Side-chain changes in an antibody Fv modelled against zinc D-Ala-D-Ala carboxypeptidase

The site on zinc D-Ala-D-Ala carboxypeptidase posed a problem of mixed chemistry. Charged and polar groups lay among aromatic and aliphatic side chains, so an antibody covering this surface had to fit its shape while replacing the hydrogen bonds otherwise supplied by water. All structures and binding effects described here were computed, and none was measured.

Target sequence: MNTAHFKEKEFACKCCGETKPNSELMAVLQLVRLHFNKPVVITSSYRCQKHNKAVGGASKSKHLEGIAADIQVKDIEPMEVYHLLDSIFPNHYGIGSYKTFTHIDVRPTKARW

Starting Fv: VH: QVQLQQSGAELMKPGASVKISCKATGYTFTDFLMEWVKQRPGHGLEWIGEINLNNGKINYNEKFKGKATFTADTSSNTAYMQLSSLTSEDSAVYYCARFPLFSSDEVYYWGQGTSVTVSS VL: DIKMTQSPSSMYASLGERVTITCKASQDVGHKLSWFQQKPGKSPKTLIYRASNLADGVPSRFSGSGSGQDYSLTISSLEYEDMGIYYCLQIFGKTDTFGSGTKLEIK

Computed backbone of the complex, before any changes:
Amino acid sequence: MNTAHFKEKEFACKCCGETKPNSELMAVLQLVRLHFNKPVVITSSYRCQKHNKAVGGASKSKHLEGIAADIQVKDIEPMEVYHLLDSIFPNHYGIGSYKTFTHIDVRPTKARW
Amino acid sequence: QVQLQQSGAELMKPGASVKISCKATGYTFTDFLMEWVKQRPGHGLEWIGEINLNNGKINYNEKFKGKATFTADTSSNTAYMQLSSLTSEDSAVYYCARFPLFSSDEVYYWGQGTSVTVSS
Amino acid sequence: DIKMTQSPSSMYASLGERVTITCKASQDVGHKLSWFQQKPGKSPKTLIYRASNLADGVPSRFSGSGSGQDYSLTISSLEYEDMGIYYCLQIFGKTDTFGSGTKLEIK
């Protein structure tokens, strides 16, 4: 599955190339791309068990489920991306701000960090 | 295997400028921020700022704007910090340290430090 | 800027003693806090990141805890090699800020 700005391969595990496509996640990232009108780089999305362990990911990480992405938006601070996502989706999804990227996952409940 | 090798000690006169180098080996240079930190004896550690080695974006501590200038040469895997208009307050050990752009494993890796002494 | 108040500024402790060093931030820093150790004559070294994650190769006697404004580094049983200066660092704000350091000496 693809959107106007995102290909399925951009969500693949970096170590093995396997994918767990998620249309809800891709639609969320399409909204981010349209809002900022800047390139969105997916630095990590689906992680297989091996890769998740190698990068220090949690055993229950939403990246293992294929519903998470760590993203960077060109020339936009991670906190600004966080605030956009929180404002659009105030009552659900997992959203986290890191020093160099923003995490988004499409869990049905609200989590913020 | 990962190494940040800084340039050697500098003895400088007041009002001069100095340029400290930080050469990276053993990893992908452009996957990191390069952090710069000042340490005066008895004053602890002070963050000067950082350069994103992937896109060139710079963030200075306001205290060091006009004092410090960051550059990098990706062809030589070397980051630089220039200090201008040196005074005795600039006498310190200066560190470079890398910080990952693409990982939540937020471990700093530090250079060996460069001593700058500004004579009175 | 976010101010980091680190306590104590220095301390003496005996081998095998439990040691706790604290940092208080002037505002909530969202677990975006690291701890560093600097042994005499050496560069700083990451001990803990994001408040409680132990860096690879750091002995398990080190642990970090805290949330909001209040953070602690604990050494469960002090060893001679733990002598040095300890710093916290917050990376929540636009300007990263270190605590003032805690000098740890063996008595």

The prefixes H: and L: denote the antibody's heavy and light chains, and unprefixed residues belong to the target. Numbering is sequential along each chain. Each variant was compared with the parent, the best design up to that point.

In the starting model, Lys99, in a target loop, formed salt bridges with H:Glu35, H:Glu50 and L:Asp96 and lay against H:Leu33, H:Phe99 and L:Ile91. CDR-H3 also reached Thr43, Gln72, Tyr98 and Thr100, while H:Lys57 paired with Glu77. The light chain made further contact with Met79, Ser97 and Tyr98.

The first variant combined H:L33M in CDR-H1 with H:F99I in CDR-H3, and it ranked far worse. Both original side chains had rested against Lys99 and Thr100. Flexible methionine and β-branched isoleucine are still hydrophobic, which suggested that shape mattered at one or both positions. The variant could not be placed reliably on the target, so its contacts were unknown.

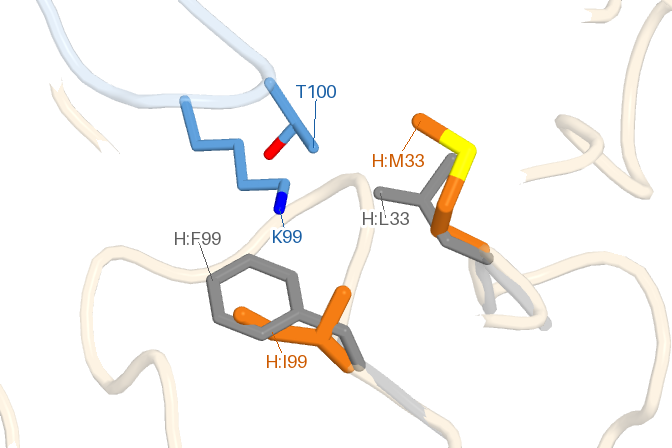
H:L33M and H:F99I are overlaid on the parent's pose near Lys99 and Thr100, with old side chains in gray, new ones in orange and target residues in blue. Dashes in these pictures mark polar contacts in a single prediction; the discussion ignores those that don't recur across predictions.

With H:D105E in CDR-H3 and L:F92W in CDR-L3, predicted binding was weaker. H:Asp105 had only grazed Val55, whereas L:Phe92 had lain against the helix residue Met79. Both replacements were larger and may have been harder to accommodate, but no dependable model emerged to show this.

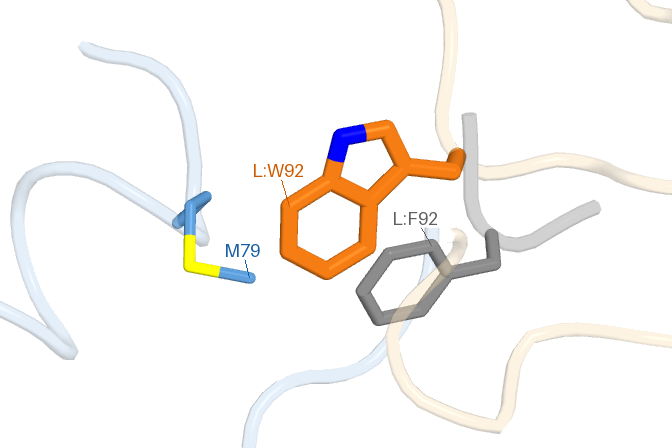
L:F92W is shown with Met79.

Computed binding went down when H:P100Q in CDR-H3 was paired with L:K32L in CDR-L1. H:Pro100 had made little contact with Thr100, though its ring may have constrained the loop. L:Lys32 had packed against Ser97 and Tyr98 and hydrogen-bonded to the Ser97 backbone, which a leucine side chain cannot do. The binding geometry was uncertain, leaving either loss a possible cause.

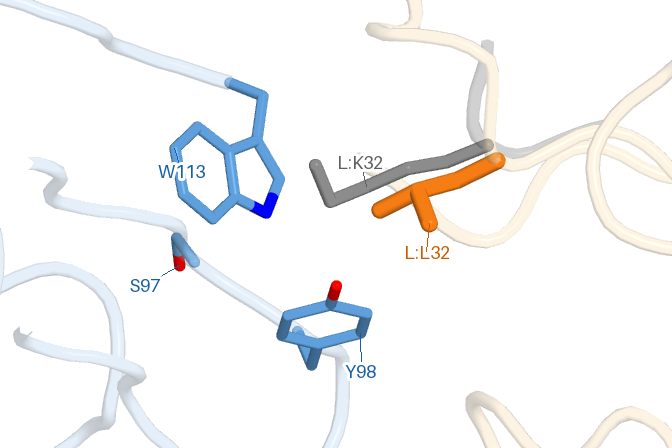
L:K32L is superimposed on the parent's pose beside Ser97, Tyr98 and Trp113.

H:Y108R, at the end of CDR-H3, and L:R50E, in CDR-L2, together made predicted affinity fall sharply. H:Tyr108 had only brushed Lys99, and arginine might have brought an unwelcome positive charge near it. L:Arg50 had lain against Tyr98, and glutamate both shortened that side chain and reversed its charge. Neither effect could be checked, as the complex was poorly defined.

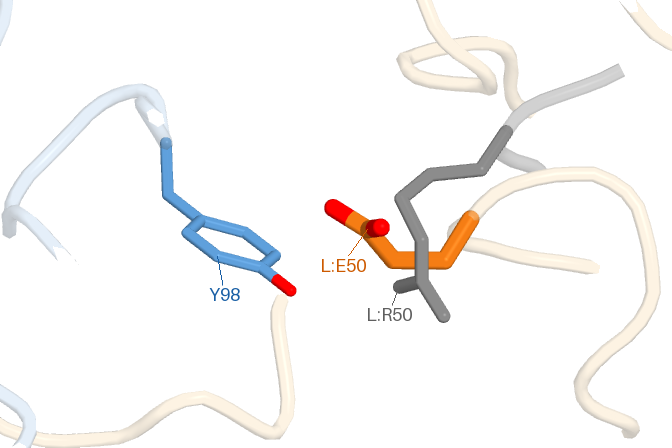
L:R50E is shown next to Tyr98.

The variant carrying H:S104P in CDR-H3 and L:K32N ranked better and became the parent. H:Pro104 kept the serine's contact with Tyr98, offering a nonpolar ring and probably a stiffer loop. The shorter L:Asn32 only skimmed Ser97, Tyr98 and Lys99, giving up the lysine's hydrogen bond. However, L:Arg50 now bonded to the Ser97 backbone, and H:Glu106 gained a bond to the Lys99 backbone. This rearrangement may have explained the gain, which could not be assigned to either change alone.

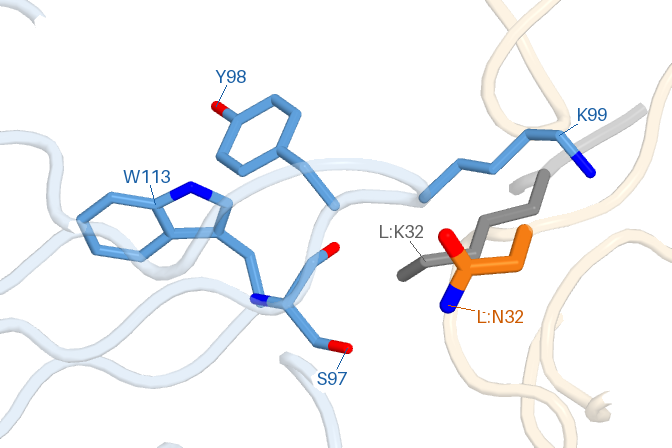
L:K32N is shown with Ser97, Tyr98, Lys99 and Trp113.

After H:F99W and H:L101F, both in CDR-H3, the modelled interface deteriorated severely. H:Phe99 had packed against Lys99 and Thr100, and H:Leu101 had met Thr100 through both its side chain and a backbone hydrogen bond. Larger rings may have crowded this target loop, although no trustworthy pose was obtained.

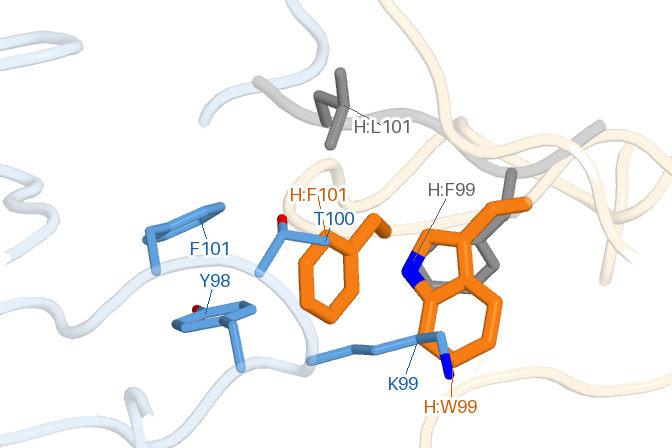
H:F99W and H:L101F are laid onto the parent's pose near Tyr98, Lys99, Thr100 and Phe101.

Combining H:E50V in CDR-H2 with H:F99Q left predicted binding much weaker. Valine could not replace the glutamate's salt bridge to Lys99, and glutamine put an amide where a ring had covered the same lysine. The new contacts were unresolved, but the pair plausibly removed both charge compensation and nonpolar packing.

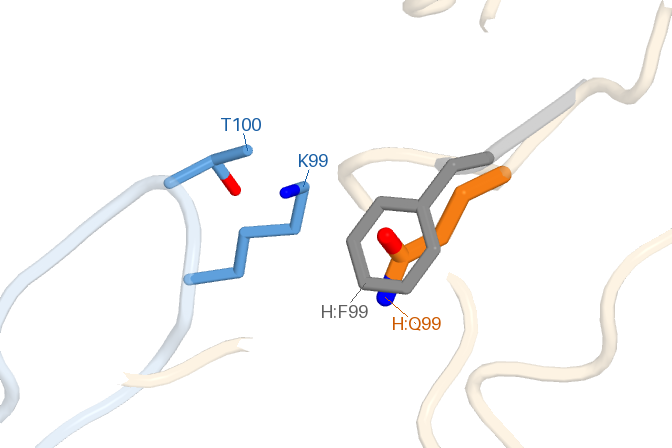
H:F99Q is overlaid on the parent's pose beside Lys99 and Thr100.

H:F99E with H:S103Y, also in CDR-H3, lowered computed binding greatly. An acid near Lys99 might seem attractive, but that lysine already had acidic partners, and glutamate lacked the ring's flat surface. Tyrosine meanwhile replaced a small serine that had hydrogen-bonded to the Val55 backbone. Without a credible pose, the two effects remained conjectural.

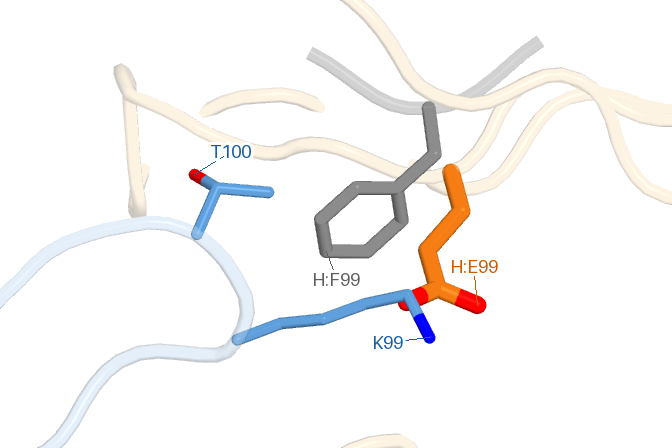
H:F99E is superimposed on the parent's pose with Lys99 and Thr100.

Next came H:L33Q and L:F92L, and predicted affinity dropped steeply. The former put a polar group where leucine had packed against Lys99 and Thr100, and the latter removed the aromatic ring beside Met79. Poorer packing at either place was a reasonable guess, but the variant's position on the target was indeterminate.

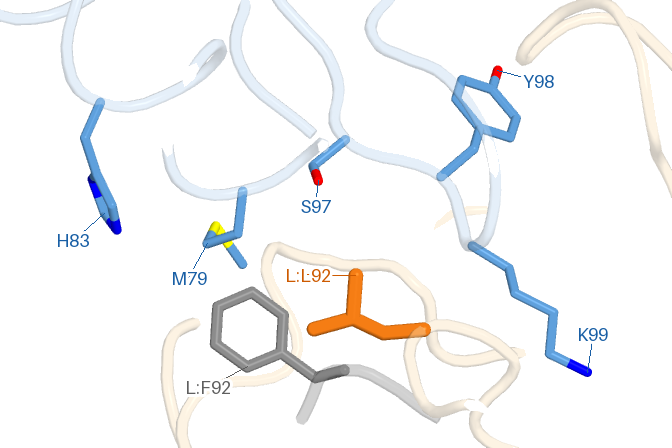
L:F92L is shown with Met79, His83 and Ser97.

With H:D105T and L:F92Y, the modelled interface improved, and both changes were carried forward. L:Tyr92 preserved the packing against Met79 and added a hydrogen bond to the helix residue His83, as its new hydroxyl would allow. H:Thr105 lightly touched Val55 and Gly56, where the parent's aspartate had no persistent contact, and H:Glu106 came to rest against Tyr98. The bond to His83 was an appealing explanation, although the tyrosine was never tested alone.

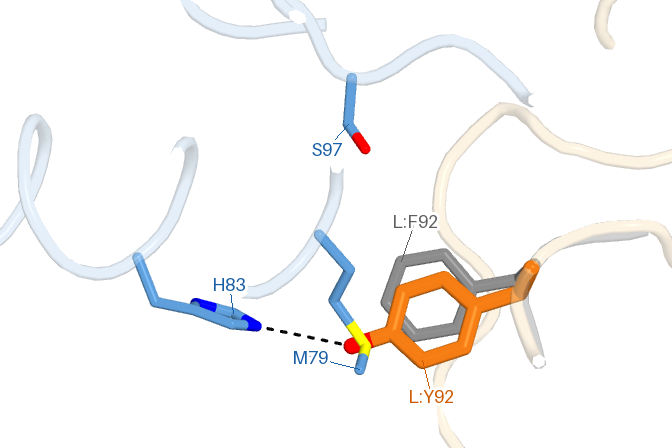
L:F92Y is shown with Met79, His83 and Ser97.

The pairing of H:F99K and L:R50H ranked far worse. Lysine replaced the ring beside Lys99 and Thr100 with a charge likely to repel Lys99. Histidine was perhaps too short to reproduce the bond from L:Arg50 to the Ser97 backbone or its packing against Tyr98. The prediction gave no reliable geometry against which to judge these ideas.

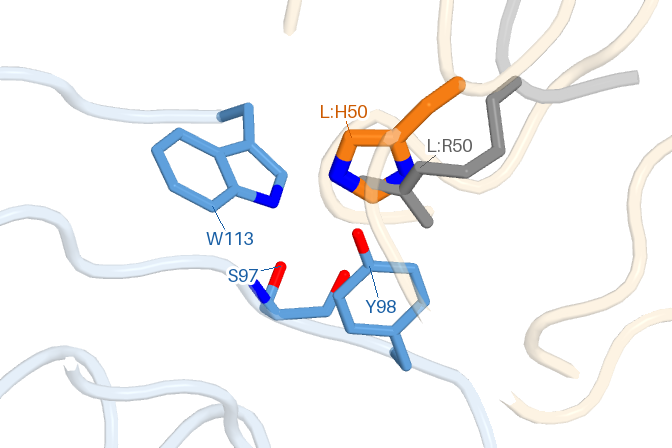
L:R50H is shown with Ser97, Tyr98 and Trp113.

Predicted affinity rose with L:G30L in CDR-L1 and L:I91T in CDR-L3, making this variant the parent. The glycine had made no lasting contact, whereas L:Leu30 packed against Tyr82 and Ser97, plausibly covering unused surface. The smaller L:Thr91 still lay against Lys99. Elsewhere, L:Asn32 hydrogen-bonded to the Ser97 backbone, the H:Leu101 backbone bonded to Gln72, and H:Phe102 packed against Gln72. H:Ser103 lost its bond to Val55 and L:His31 its contact with Trp113, so the gain accompanied a broad adjustment of the interface.

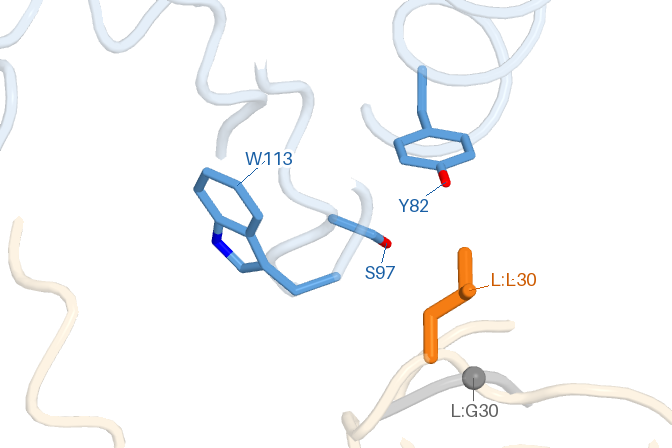
L:G30L is shown with Tyr82, Ser97 and Trp113.

When H:F102S in CDR-H3 was combined with L:L30Q, computed binding went down. H:Ser102 still touched Thr43 but lost the ring's contact with Gln72. L:Gln30 stayed against Tyr82 and hydrogen-bonded to it and to the Trp113 backbone, while no longer packing against Ser97. The new bonds apparently did not repay the lost nonpolar contact, perhaps because such groups bond just as readily to water.

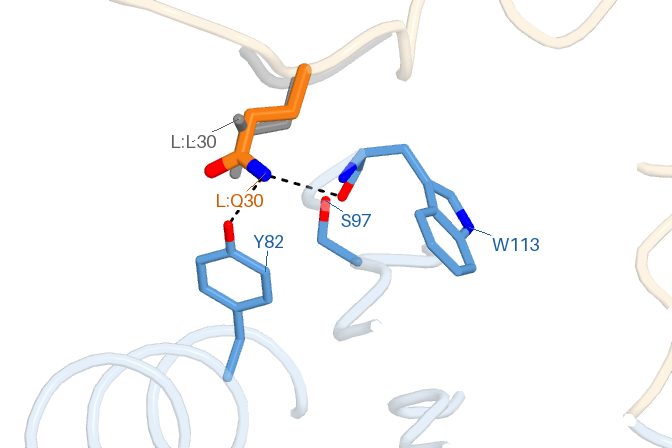
L:L30Q is shown with Tyr82, Ser97 and Trp113.

L:L30F together with L:D96F in CDR-L3 made predicted binding far weaker. One change put a bulkier side chain beside Tyr82 and Ser97, and the other removed a carboxylate that had paired with Lys99. The lost salt bridge seemed the likelier cause, but no convincing pose was found and crowding remained possible.

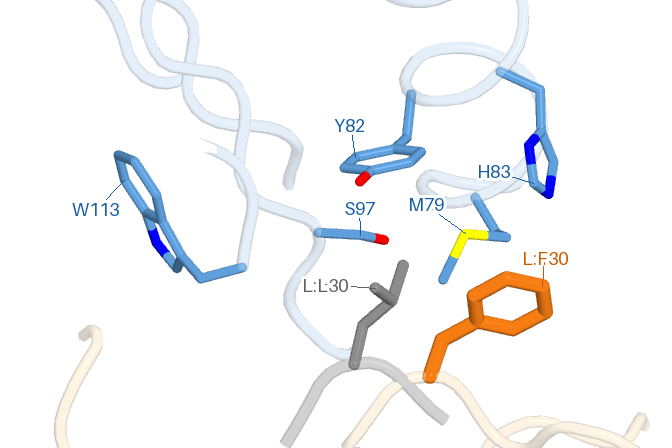
L:L30F is shown among Met79, Tyr82, His83, Ser97 and Trp113.

The modelled interface deteriorated greatly with H:P100V and L:Y92W. In the parent, the H:Pro100 backbone had hydrogen-bonded to Thr100, but valine made no stable contact. H:Leu101 lost its backbone bonds to Gln72 and Thr100, although H:Phe102 gained one to Thr100. L:Trp92 packed against Met79, Tyr82, His83 and Ser97 but lacked the tyrosine's bond to His83, and L:Leu30 lost contact with Ser97. The larger ring's wider reach evidently could not offset these disturbances.

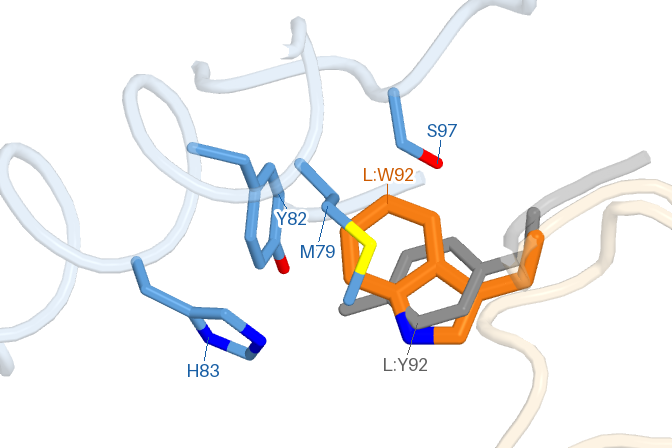
L:Y92W is shown with Met79, Tyr82, His83 and Ser97.

A variant bearing H:E35Y in CDR-H1 and L:N32S ranked much worse. H:Tyr35 packed against Lys99 and hydrogen-bonded to it, but could not balance its charge as the glutamate's salt bridge had. L:Ser32 only grazed Met79 and Ser97, losing the asparagine's bonds to the Ser97 backbone and side chain. H:Ser103 regained its bond to Val55, while H:Leu101 and H:Phe102 let go of Gln72, and L:Leu30 of Ser97. Either change could have loosened the fit.

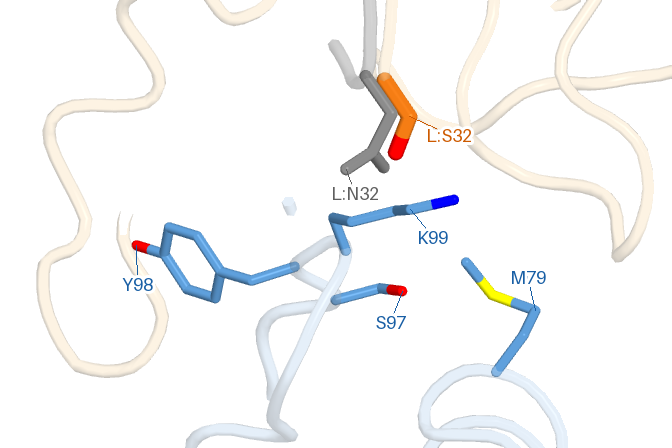
L:N32S is shown with Met79, Ser97, Tyr98 and Lys99.

The best design overall carried H:S104P, H:D105T, L:G30L, L:K32N, L:I91T and L:F92Y. It ranked far better than the starting Fv, and its interface was predicted with confidence.

Final Fv: VH: QVQLQQSGAELMKPGASVKISCKATGYTFTDFLMEWVKQRPGHGLEWIGEINLNNGKINYNEKFKGKATFTADTSSNTAYMQLSSLTSEDSAVYYCARFPLFSPTEVYYWGQGTSVTVSS VL: DIKMTQSPSSMYASLGERVTITCKASQDVLHNLSWFQQKPGKSPKTLIYRASNLADGVPSRFSGSGSGQDYSLTISSLEYEDMGIYYCLQTYGKTDTFGSGTKLEIK

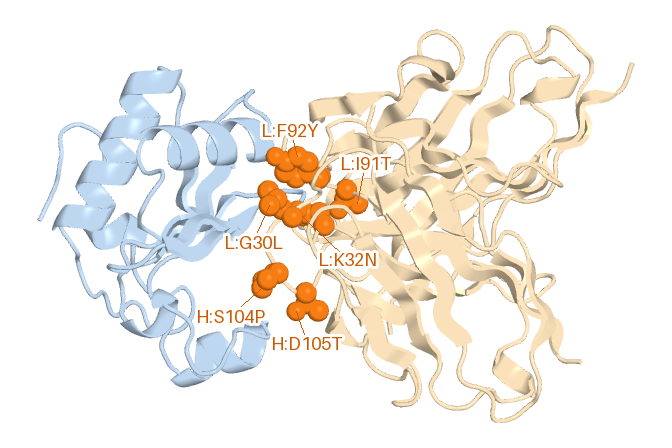
The final complex is shown with the target in pale blue, the antibody in pale orange and the side chains that differ from the start as orange spheres.

Because changes came in pairs, the preferences at individual positions remained inferences. The predictions chiefly favored enclosing Lys99 with acids at H:35, H:50 and L:96, and with nonpolar packing from H:Leu33 and H:Phe99, alongside L:Thr91. In CDR-H3, they favored H:Pro100 and H:Leu101 for backbone bonding to Thr100, an aromatic ring at H:102 over Thr43 and Gln72, and proline at H:104 against Tyr98 and Phe101. In the light chain, they favored leucine at L:30 against Tyr82, the polar groups of L:Asn32 and L:Arg50 toward Ser97, and tyrosine at L:92 to cover Met79 while bonding to His83. The salt bridge from H:Lys57 to Glu77 was retained but never tested.

The predictions argued against removing any acid paired with Lys99, replacing H:Leu33, H:Phe99, H:Pro100 or L:Arg50, or putting tryptophan or leucine at L:92. They also discouraged trading the nonpolar side chains at H:102 and L:30 for polar ones, even where new hydrogen bonds formed.